The starting design was a 91-residue minibinder set against a putative ATPase from the spotted fever group, possibly a single domain of that protein.

Target: MVIFGLYYLRDKQKREVDLVITKDNQPWILVEAKVSDSTVSSSLKYFHELLKPEFSFQVIQNKQAISGSCFDKPGLWIVPAITFLSQLV

Starting binder: NLDYELGPVSEDQPLSDFEDAVYFSLKVKELKERGASPKVIEEARRLAREAIEEAVKSGDKSYSKSTVRRALSLLDKGGSSEEALAAFKAQ

Co-folded model of the target and the binder:
Amino acid sequence: MVIFGLYYLRDKQKREVDLVITKDNQPWILVEAKVSDSTVSSSLKYFHELLKPEFSFQVIQNKQAISGSCFDKPGLWIVPAITFLSQLV
Amino acid sequence: NLDYELGPVSEDQPLSDFEDAVYFSLKVKELKERGASPKVIEEARRLAREAIEEAVKSGDKSYSKSTVRRALSLLDKGGSSEEALAAFKAQ
């Protein structure tokens, strides 16, 4: 049985990521949520390299859905919120 | 020694709309992996879609983790989908 966990992430240098999703106690997905499109969060980049999750997403709430899977390739991606959430199910 | 902290998303405070959507989506995945009945999975999928719609629209309402957990627990223990849905909507 797969067990998912949901955490926030911060360090003493004030770097933060909104969510870490774990899968069987391993970092699986990091998520930084933004209202509008912007450059990739430096904290998200930092923790992506440190924790080496399969995916990291900067999720944009006001961005239109796109076609194609955001889970096709491991990496750090900027995606619309609706696309990420609908494909996570 | 580690320079960072992983804190659980609090069980005792309201989740944001986005966090609700992630939480409900993950619960659908857990139910599918556990082999829950198709009816239970479909109701959970409907609740996840509602949470996703609220998150995208930036709505003011959110469902707490404890409400979701209780609704899914009722379905697990043989409660009807109507009872689970009612518990979820009663927040």

The binder's lone strand paired with the target strand running from Leu6 to Arg10, while its first helix lay across a largely hydrophobic face. There, binder Phe18 nestled among the target's Leu19, Val31, Ala33, Val59, Phe84 and Leu85. All structures and binding outcomes here were computed, not measured.

## Variant 1: positions 7 and 9

Introduced together, glycine 7 to isoleucine and valine 9 to proline were a predicted improvement for binding, and both were kept. Ile7 preserved the backbone hydrogen bond to target Tyr8 and added packing against target Arg10. In the adjoining loop, Pro9 traded contacts with target Leu6 and Tyr7 for one with Tyr8. Isoleucine favors strands more than glycine does, which may have steadied the pairing.

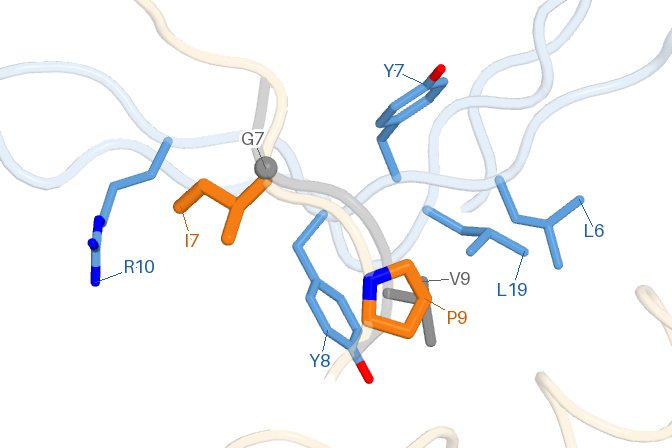
Glycine 7 to isoleucine and valine 9 to proline near target Tyr8 and Arg10, with old side chains gray, new ones orange and target residues blue. Dashes in these pictures mark polar contacts in a single prediction; the text counts only contacts that most of the models share.

## Variant 2: positions 5, 6 and 9

With glutamate 5 to proline, leucine 6 to lysine and proline 9 back to valine, predicted engagement faded sharply. No reliable placement emerged. Proline lacks the amide hydrogen used in strand pairing, so it may have broken Glu5's backbone link to target Arg10, while lysine brought charge to a hydrophobic contact.

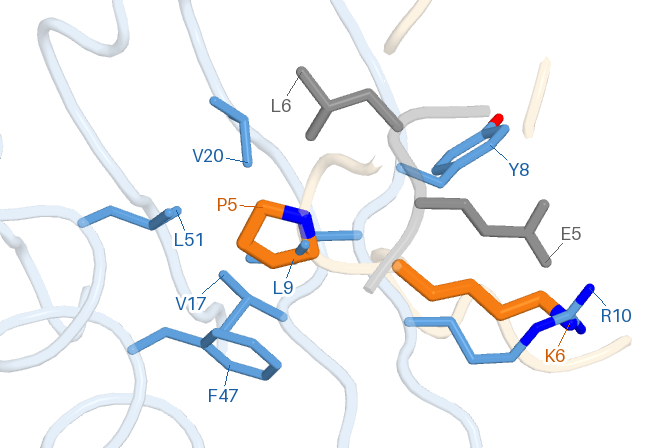
Glutamate 5 to proline and leucine 6 to lysine, overlaid on the earlier pose near target Leu9, Arg10 and Val20.

## Variant 3: positions 8, 29 and 87

When proline 8 to glutamate, lysine 29 to arginine and alanine 87 to valine were made, predicted binding went up, and all were retained. Lys29, in the first helix, had touched target Phe4 and bonded to the backbone of Leu88. Arginine also reached the target's Trp28 and Gln87 backbone, plausibly because its broad guanidinium offers more hydrogen-bond donors. Glu8 still met target Tyr7, and Val87 had no lasting contact.

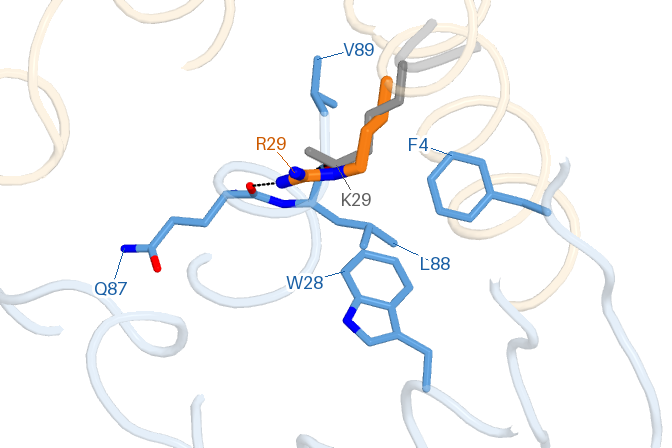
Lysine 29 to arginine near target Phe4, Trp28, Gln87 and Leu88.

## Variant 4: positions 29, 63 and 68

Arginine 29 to leucine, tyrosine 63 to glutamate and valine 68 to isoleucine were a predicted setback. Leu29 kept only target Phe4, its side chain unable to form hydrogen bonds. Glu63 lost the loop tyrosine's bonds to the target backbone from Lys63 to Ala65, and Ile68 left target Ile82. Any of these losses could have mattered.

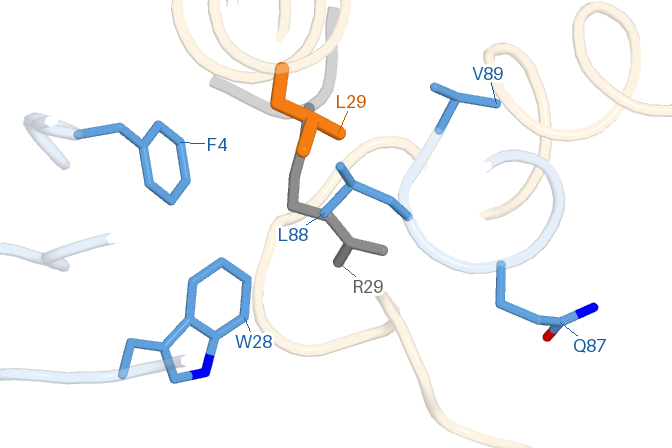
Arginine 29 to leucine near target Phe4, Trp28 and Leu88.

## Variant 5: positions 6 and 85

With leucine 6 to isoleucine and leucine 85 to tryptophan, engagement likely remained steady, and neither was adopted. Ile6 held target Tyr7 but released Leu9 and Val20. In the fourth helix, Trp85 met target Gln64 and Ala65 instead of Ala65 through Ser67. New packing by binder Leu2 may have offset the losses.

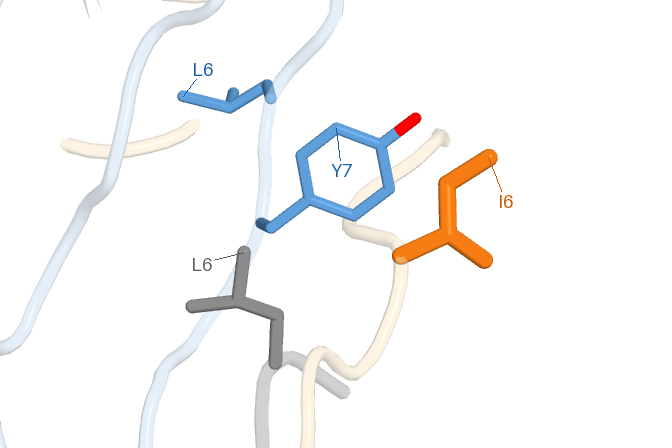
Leucine 6 to isoleucine near target Leu6 and Tyr7, with the old binder overlaid on the new pose.

## Variant 6: positions 25 and 57

On making serine 25 to alanine and lysine 57 to arginine, modeled binding rose, giving a new best design so far. The contacts did not explain this: Ala25 met target Leu88 and Val89 just as serine had, and position 57 stayed clear of the target. Alanine may simply have suited a helix and nonpolar neighbors better.

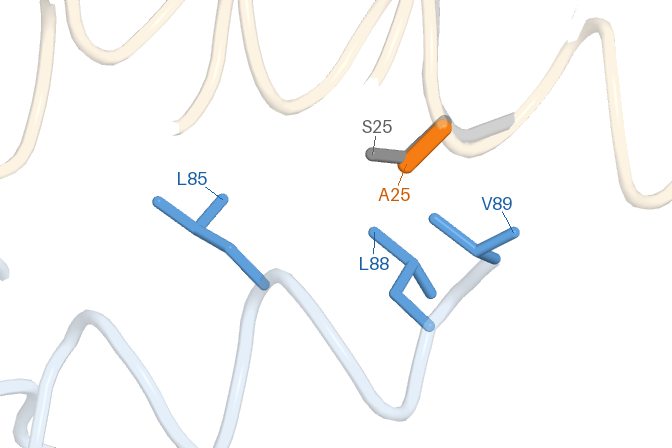
Serine 25 to alanine near target Leu85, Leu88 and Val89.

## Variant 7: positions 8 and 19

Glutamate 8 to glutamine and glutamate 19 to phenylalanine were a computed setback for binding. Gln8 still touched target Tyr7. Phe19, in the first helix, spread onto target Leu6 and Tyr7 but forfeited glutamate's hydrogen bond to Tyr8, suggesting that added packing could not replace that bond.

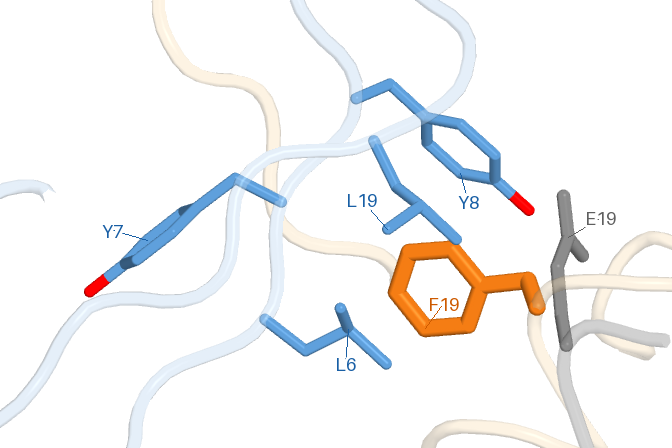
Glutamate 19 to phenylalanine near target Leu6, Tyr7, Tyr8 and Leu19.

## Variant 8: positions 6, 9 and 30

The variant carrying leucine 6 to isoleucine, proline 9 to glutamate and glutamate 30 to serine was predicted to engage more weakly. Ile6 and Glu9 lost steady contact with the target, and binder Glu19 let go of target Tyr8, although Ser30 still touched target Phe4. Since Ile6 had been tolerated in variant 5, losing the rigid proline may have helped loosen this segment.

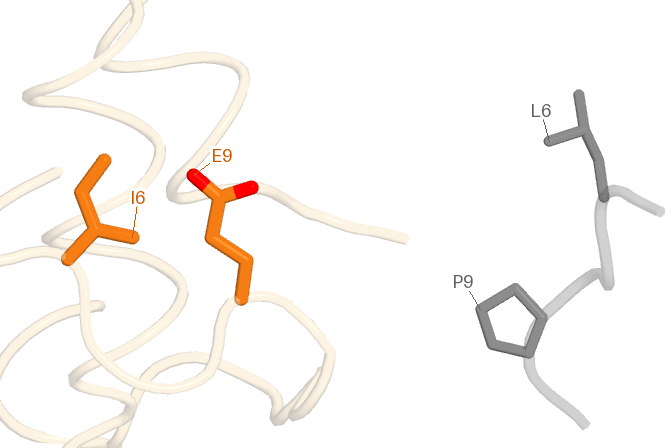
Leucine 6 to isoleucine and proline 9 to glutamate, with the old binder overlaid on the new pose and no target residue near enough to draw.

## Variant 9: positions 29 and 88

When arginine 29 to isoleucine and phenylalanine 88 to tryptophan were made, predicted binding dropped steeply. Ile29 retained target Phe4 but lost Trp28 and the backbone bonds to Gln87 and Leu88. Position 88 had no stable contact either way. The binder shifted, and neighboring Ala25 and Leu26 lost packing, consistent with arginine having anchored the helix.

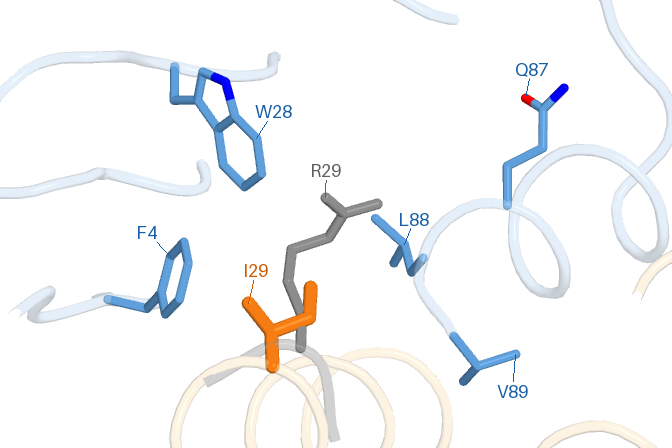
Arginine 29 to isoleucine near target Phe4, Trp28, Gln87 and Leu88.

## Variant 10: positions 8 and 83

Glutamate 8 to alanine and glutamate 83 to glutamine were a neutral change in the predictions and were not kept. Ala8 still rested on target Tyr7, suggesting that this contact needed neither length nor charge. Position 83 remained outside the interface.

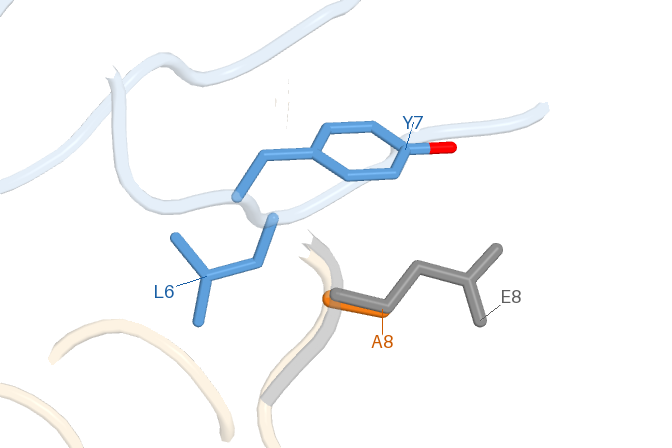
Glutamate 8 to alanine near target Leu6 and Tyr7.

## Variant 11: positions 2 and 33

With leucine 2 to asparagine and glutamate 33 to serine, engagement likely intensified, and both were carried forward. Glu33, late in the first helix, had only packed on target Val2. Serine also met Met1 and bonded to the Val2 backbone, perhaps because its small size allowed a closer approach. Position 2 made no steady contact, but binder Ser81 gained a bond to the backbone of target Ile66.

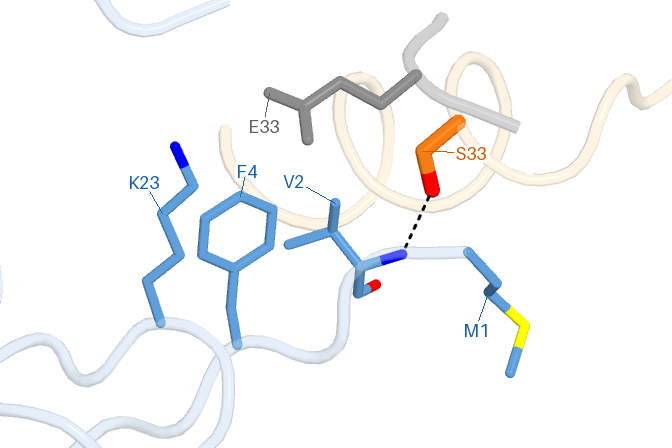
Glutamate 33 to serine near target Met1, Val2 and Phe4.

## Variant 12: positions 19 and 45

On making glutamate 19 to alanine and arginine 45 to lysine, predicted binding went down. Ala19 kept target Leu19 but lost both packing and hydrogen bonding with Tyr8. That seemed the likelier cause, since position 45, in the second helix, only grazed target Val89 either way.

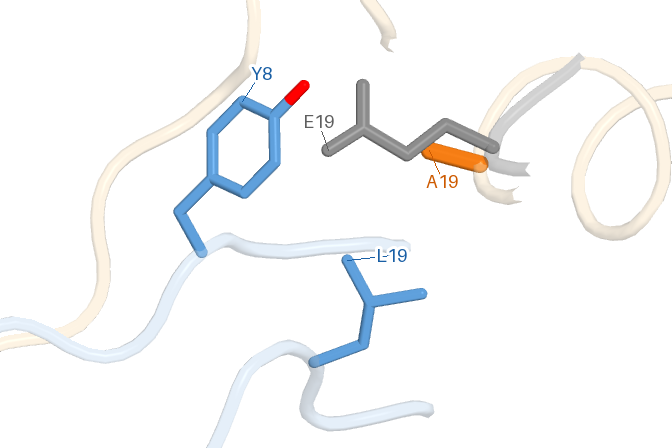
Glutamate 19 to alanine near target Tyr8 and Leu19.

## Variant 13: positions 18 and 19

Phenylalanine 18 to leucine and glutamate 19 to aspartate were a modeled setback. Of the hydrophobic cluster that had surrounded the ring, Leu18 reached only target Leu85. Asp19 kept the charge but lost target Tyr8. Both side chains were probably too small for their sites.

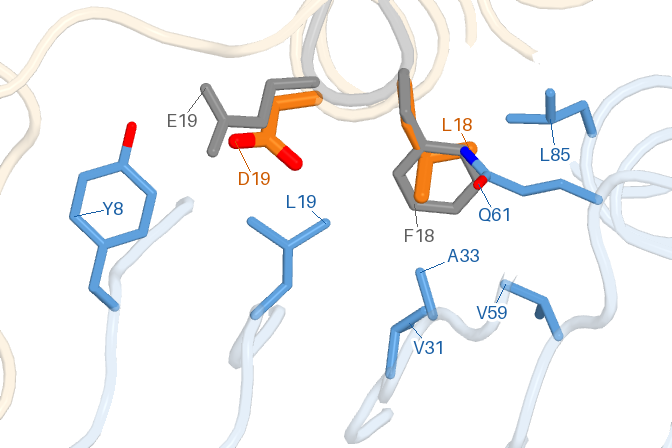
Phenylalanine 18 to leucine and glutamate 19 to aspartate near target Tyr8, Leu19, Val31 and Leu85.

## Variant 14: positions 19 and 58

With glutamate 19 to alanine and serine 58 to glycine, engagement likely faded. Ala19 again lost target Tyr8, while position 58 had no steady contact. The repeat with a different companion strengthened the case for Glu19, although binder Ser81 also lost its contacts.

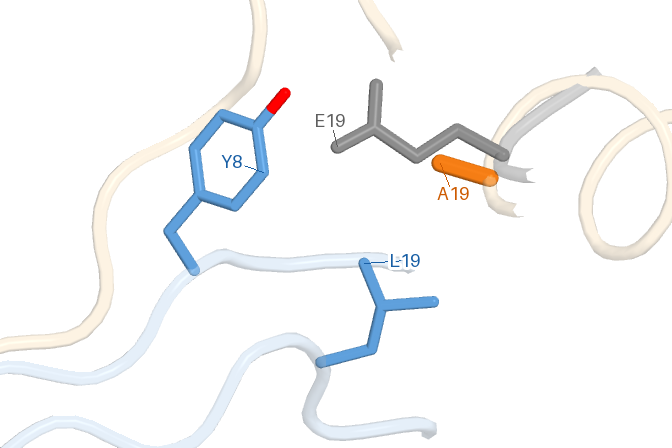
Glutamate 19 to alanine beside target Tyr8 and Leu19.

## Variant 15: positions 45, 66 and 81

When arginine 45 to lysine, serine 66 to alanine and serine 81 to alanine were made, computed binding fell. Lys45 still skimmed target Val89, and position 66 remained unengaged. Ala81, in the fourth helix, lost serine's bond to the target's Ile66 backbone and its packing on Ile66 and Ser67, suggesting a role for the hydroxyl.

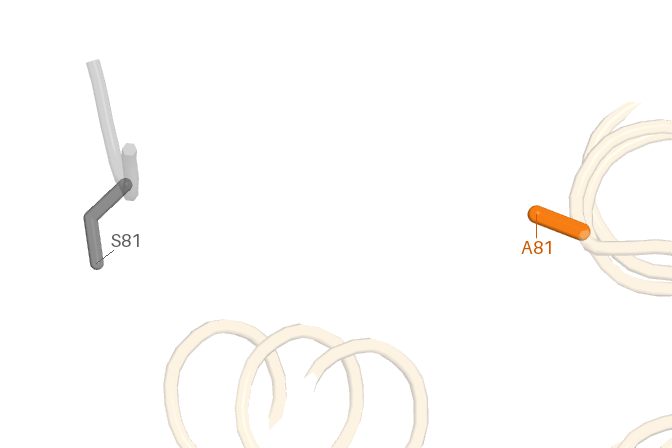
Serine 81 to alanine, with the old binder overlaid on the new pose and no target residue near enough to draw.

## Variant 16: positions 29 and 85

Arginine 29 to leucine and leucine 85 to methionine were a large predicted setback. Met85 added target Ala65 to its contact with Gln64, but Leu29 again held only target Phe4. The loss of arginine's backbone bonds and Trp28 packing was the more plausible cause.

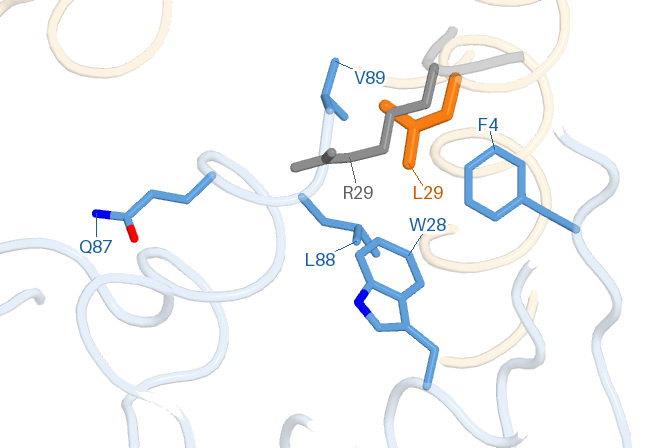
Arginine 29 to leucine beside target Phe4, Trp28, Gln87 and Leu88.

## Variant 17: positions 3, 6 and 45

With aspartate 3 to glutamate, leucine 6 to tyrosine and arginine 45 to histidine, modeled engagement weakened. Local contacts offered little explanation: Glu3 kept its backbone bond to target Lys12, Tyr6 kept leucine's partners, and His45 settled on target Val89. Farther away, binder Asp60, Leu72 and Ser81 lost contacts.

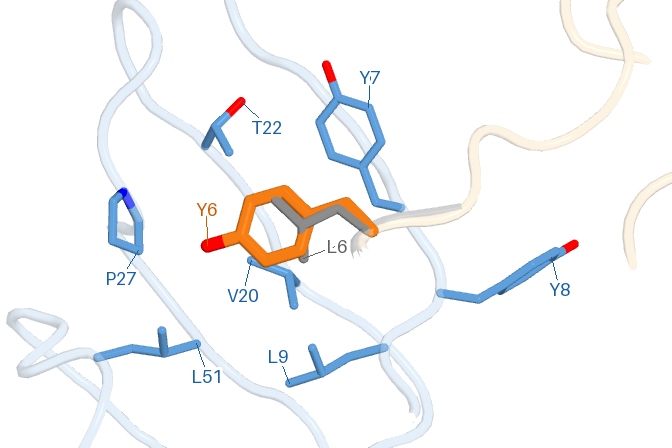
Leucine 6 to tyrosine near target Tyr7, Leu9 and Val20.

## Variant 18: positions 6 and 85

On making leucine 6 to arginine and leucine 85 to glutamine, predicted binding declined. Arg6 hydrogen-bonded to target Tyr7 but abandoned Leu9 and Val20, while Gln85 left target Gln64 to bond with the Ala65 backbone. The strand pairing slipped, with binder Asp3 meeting target Arg10 instead of Lys12, perhaps because arginine suited leucine's nonpolar site poorly.

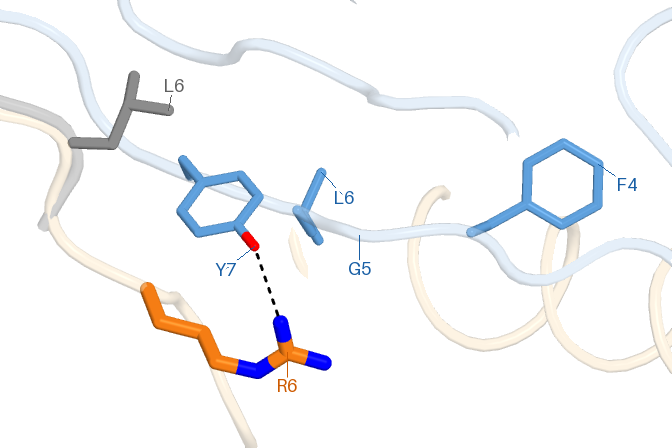
Leucine 6 to arginine near target Leu6 and Tyr7, with the old binder overlaid on the new pose.

## What the predictions favored

The best design overall was variant 11, which included the substitutions of variants 1, 3 and 6. It was predicted to bind far better than the start, with a confidently modeled interface.

Final binder: NNDYELIEPSEDQPLSDFEDAVYFALKVRELKSRGASPKVIEEARRLAREAIEEAVRSGDKSYSKSTVRRALSLLDKGGSSEEALAVFKAQ

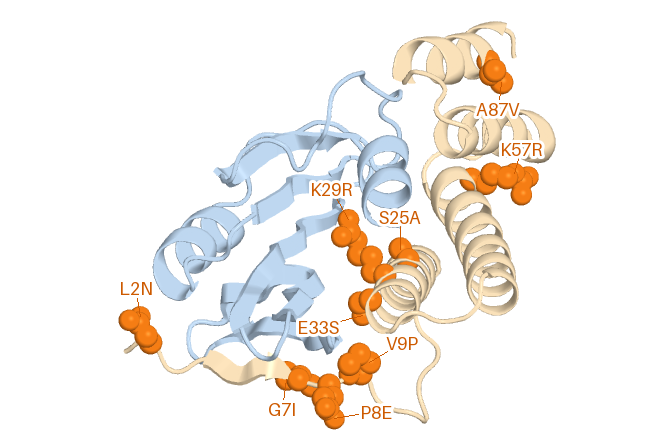
The final complex, with the target pale blue, the binder pale orange and side chains changed from the start as orange spheres.

Because substitutions came in groups, individual roles remained inferences. The predictions favored a binder strand paired along the target's Tyr8 to Lys12, with Tyr4, Leu6 and Ile7 supplying packing and Pro9 following. On the first helix, they favored an aromatic ring at 18 for the hydrophobic cluster, glutamate at 19 to reach target Tyr8, and arginine at 29 to meet target Trp28 and the backbone of Gln87 and Leu88. Small residues suited the other binder sites: alanine at 25, and serines at 33 and 81 beside exposed target backbone. Position 8 appeared tolerant.

The predictions disfavored variants with proline within the strand, charge at position 6, a smaller residue at 18, or any tested replacement of Glu19 or Arg29. Even on this largely hydrophobic target, extra packing did not appear to compensate for a well-placed hydrogen bond.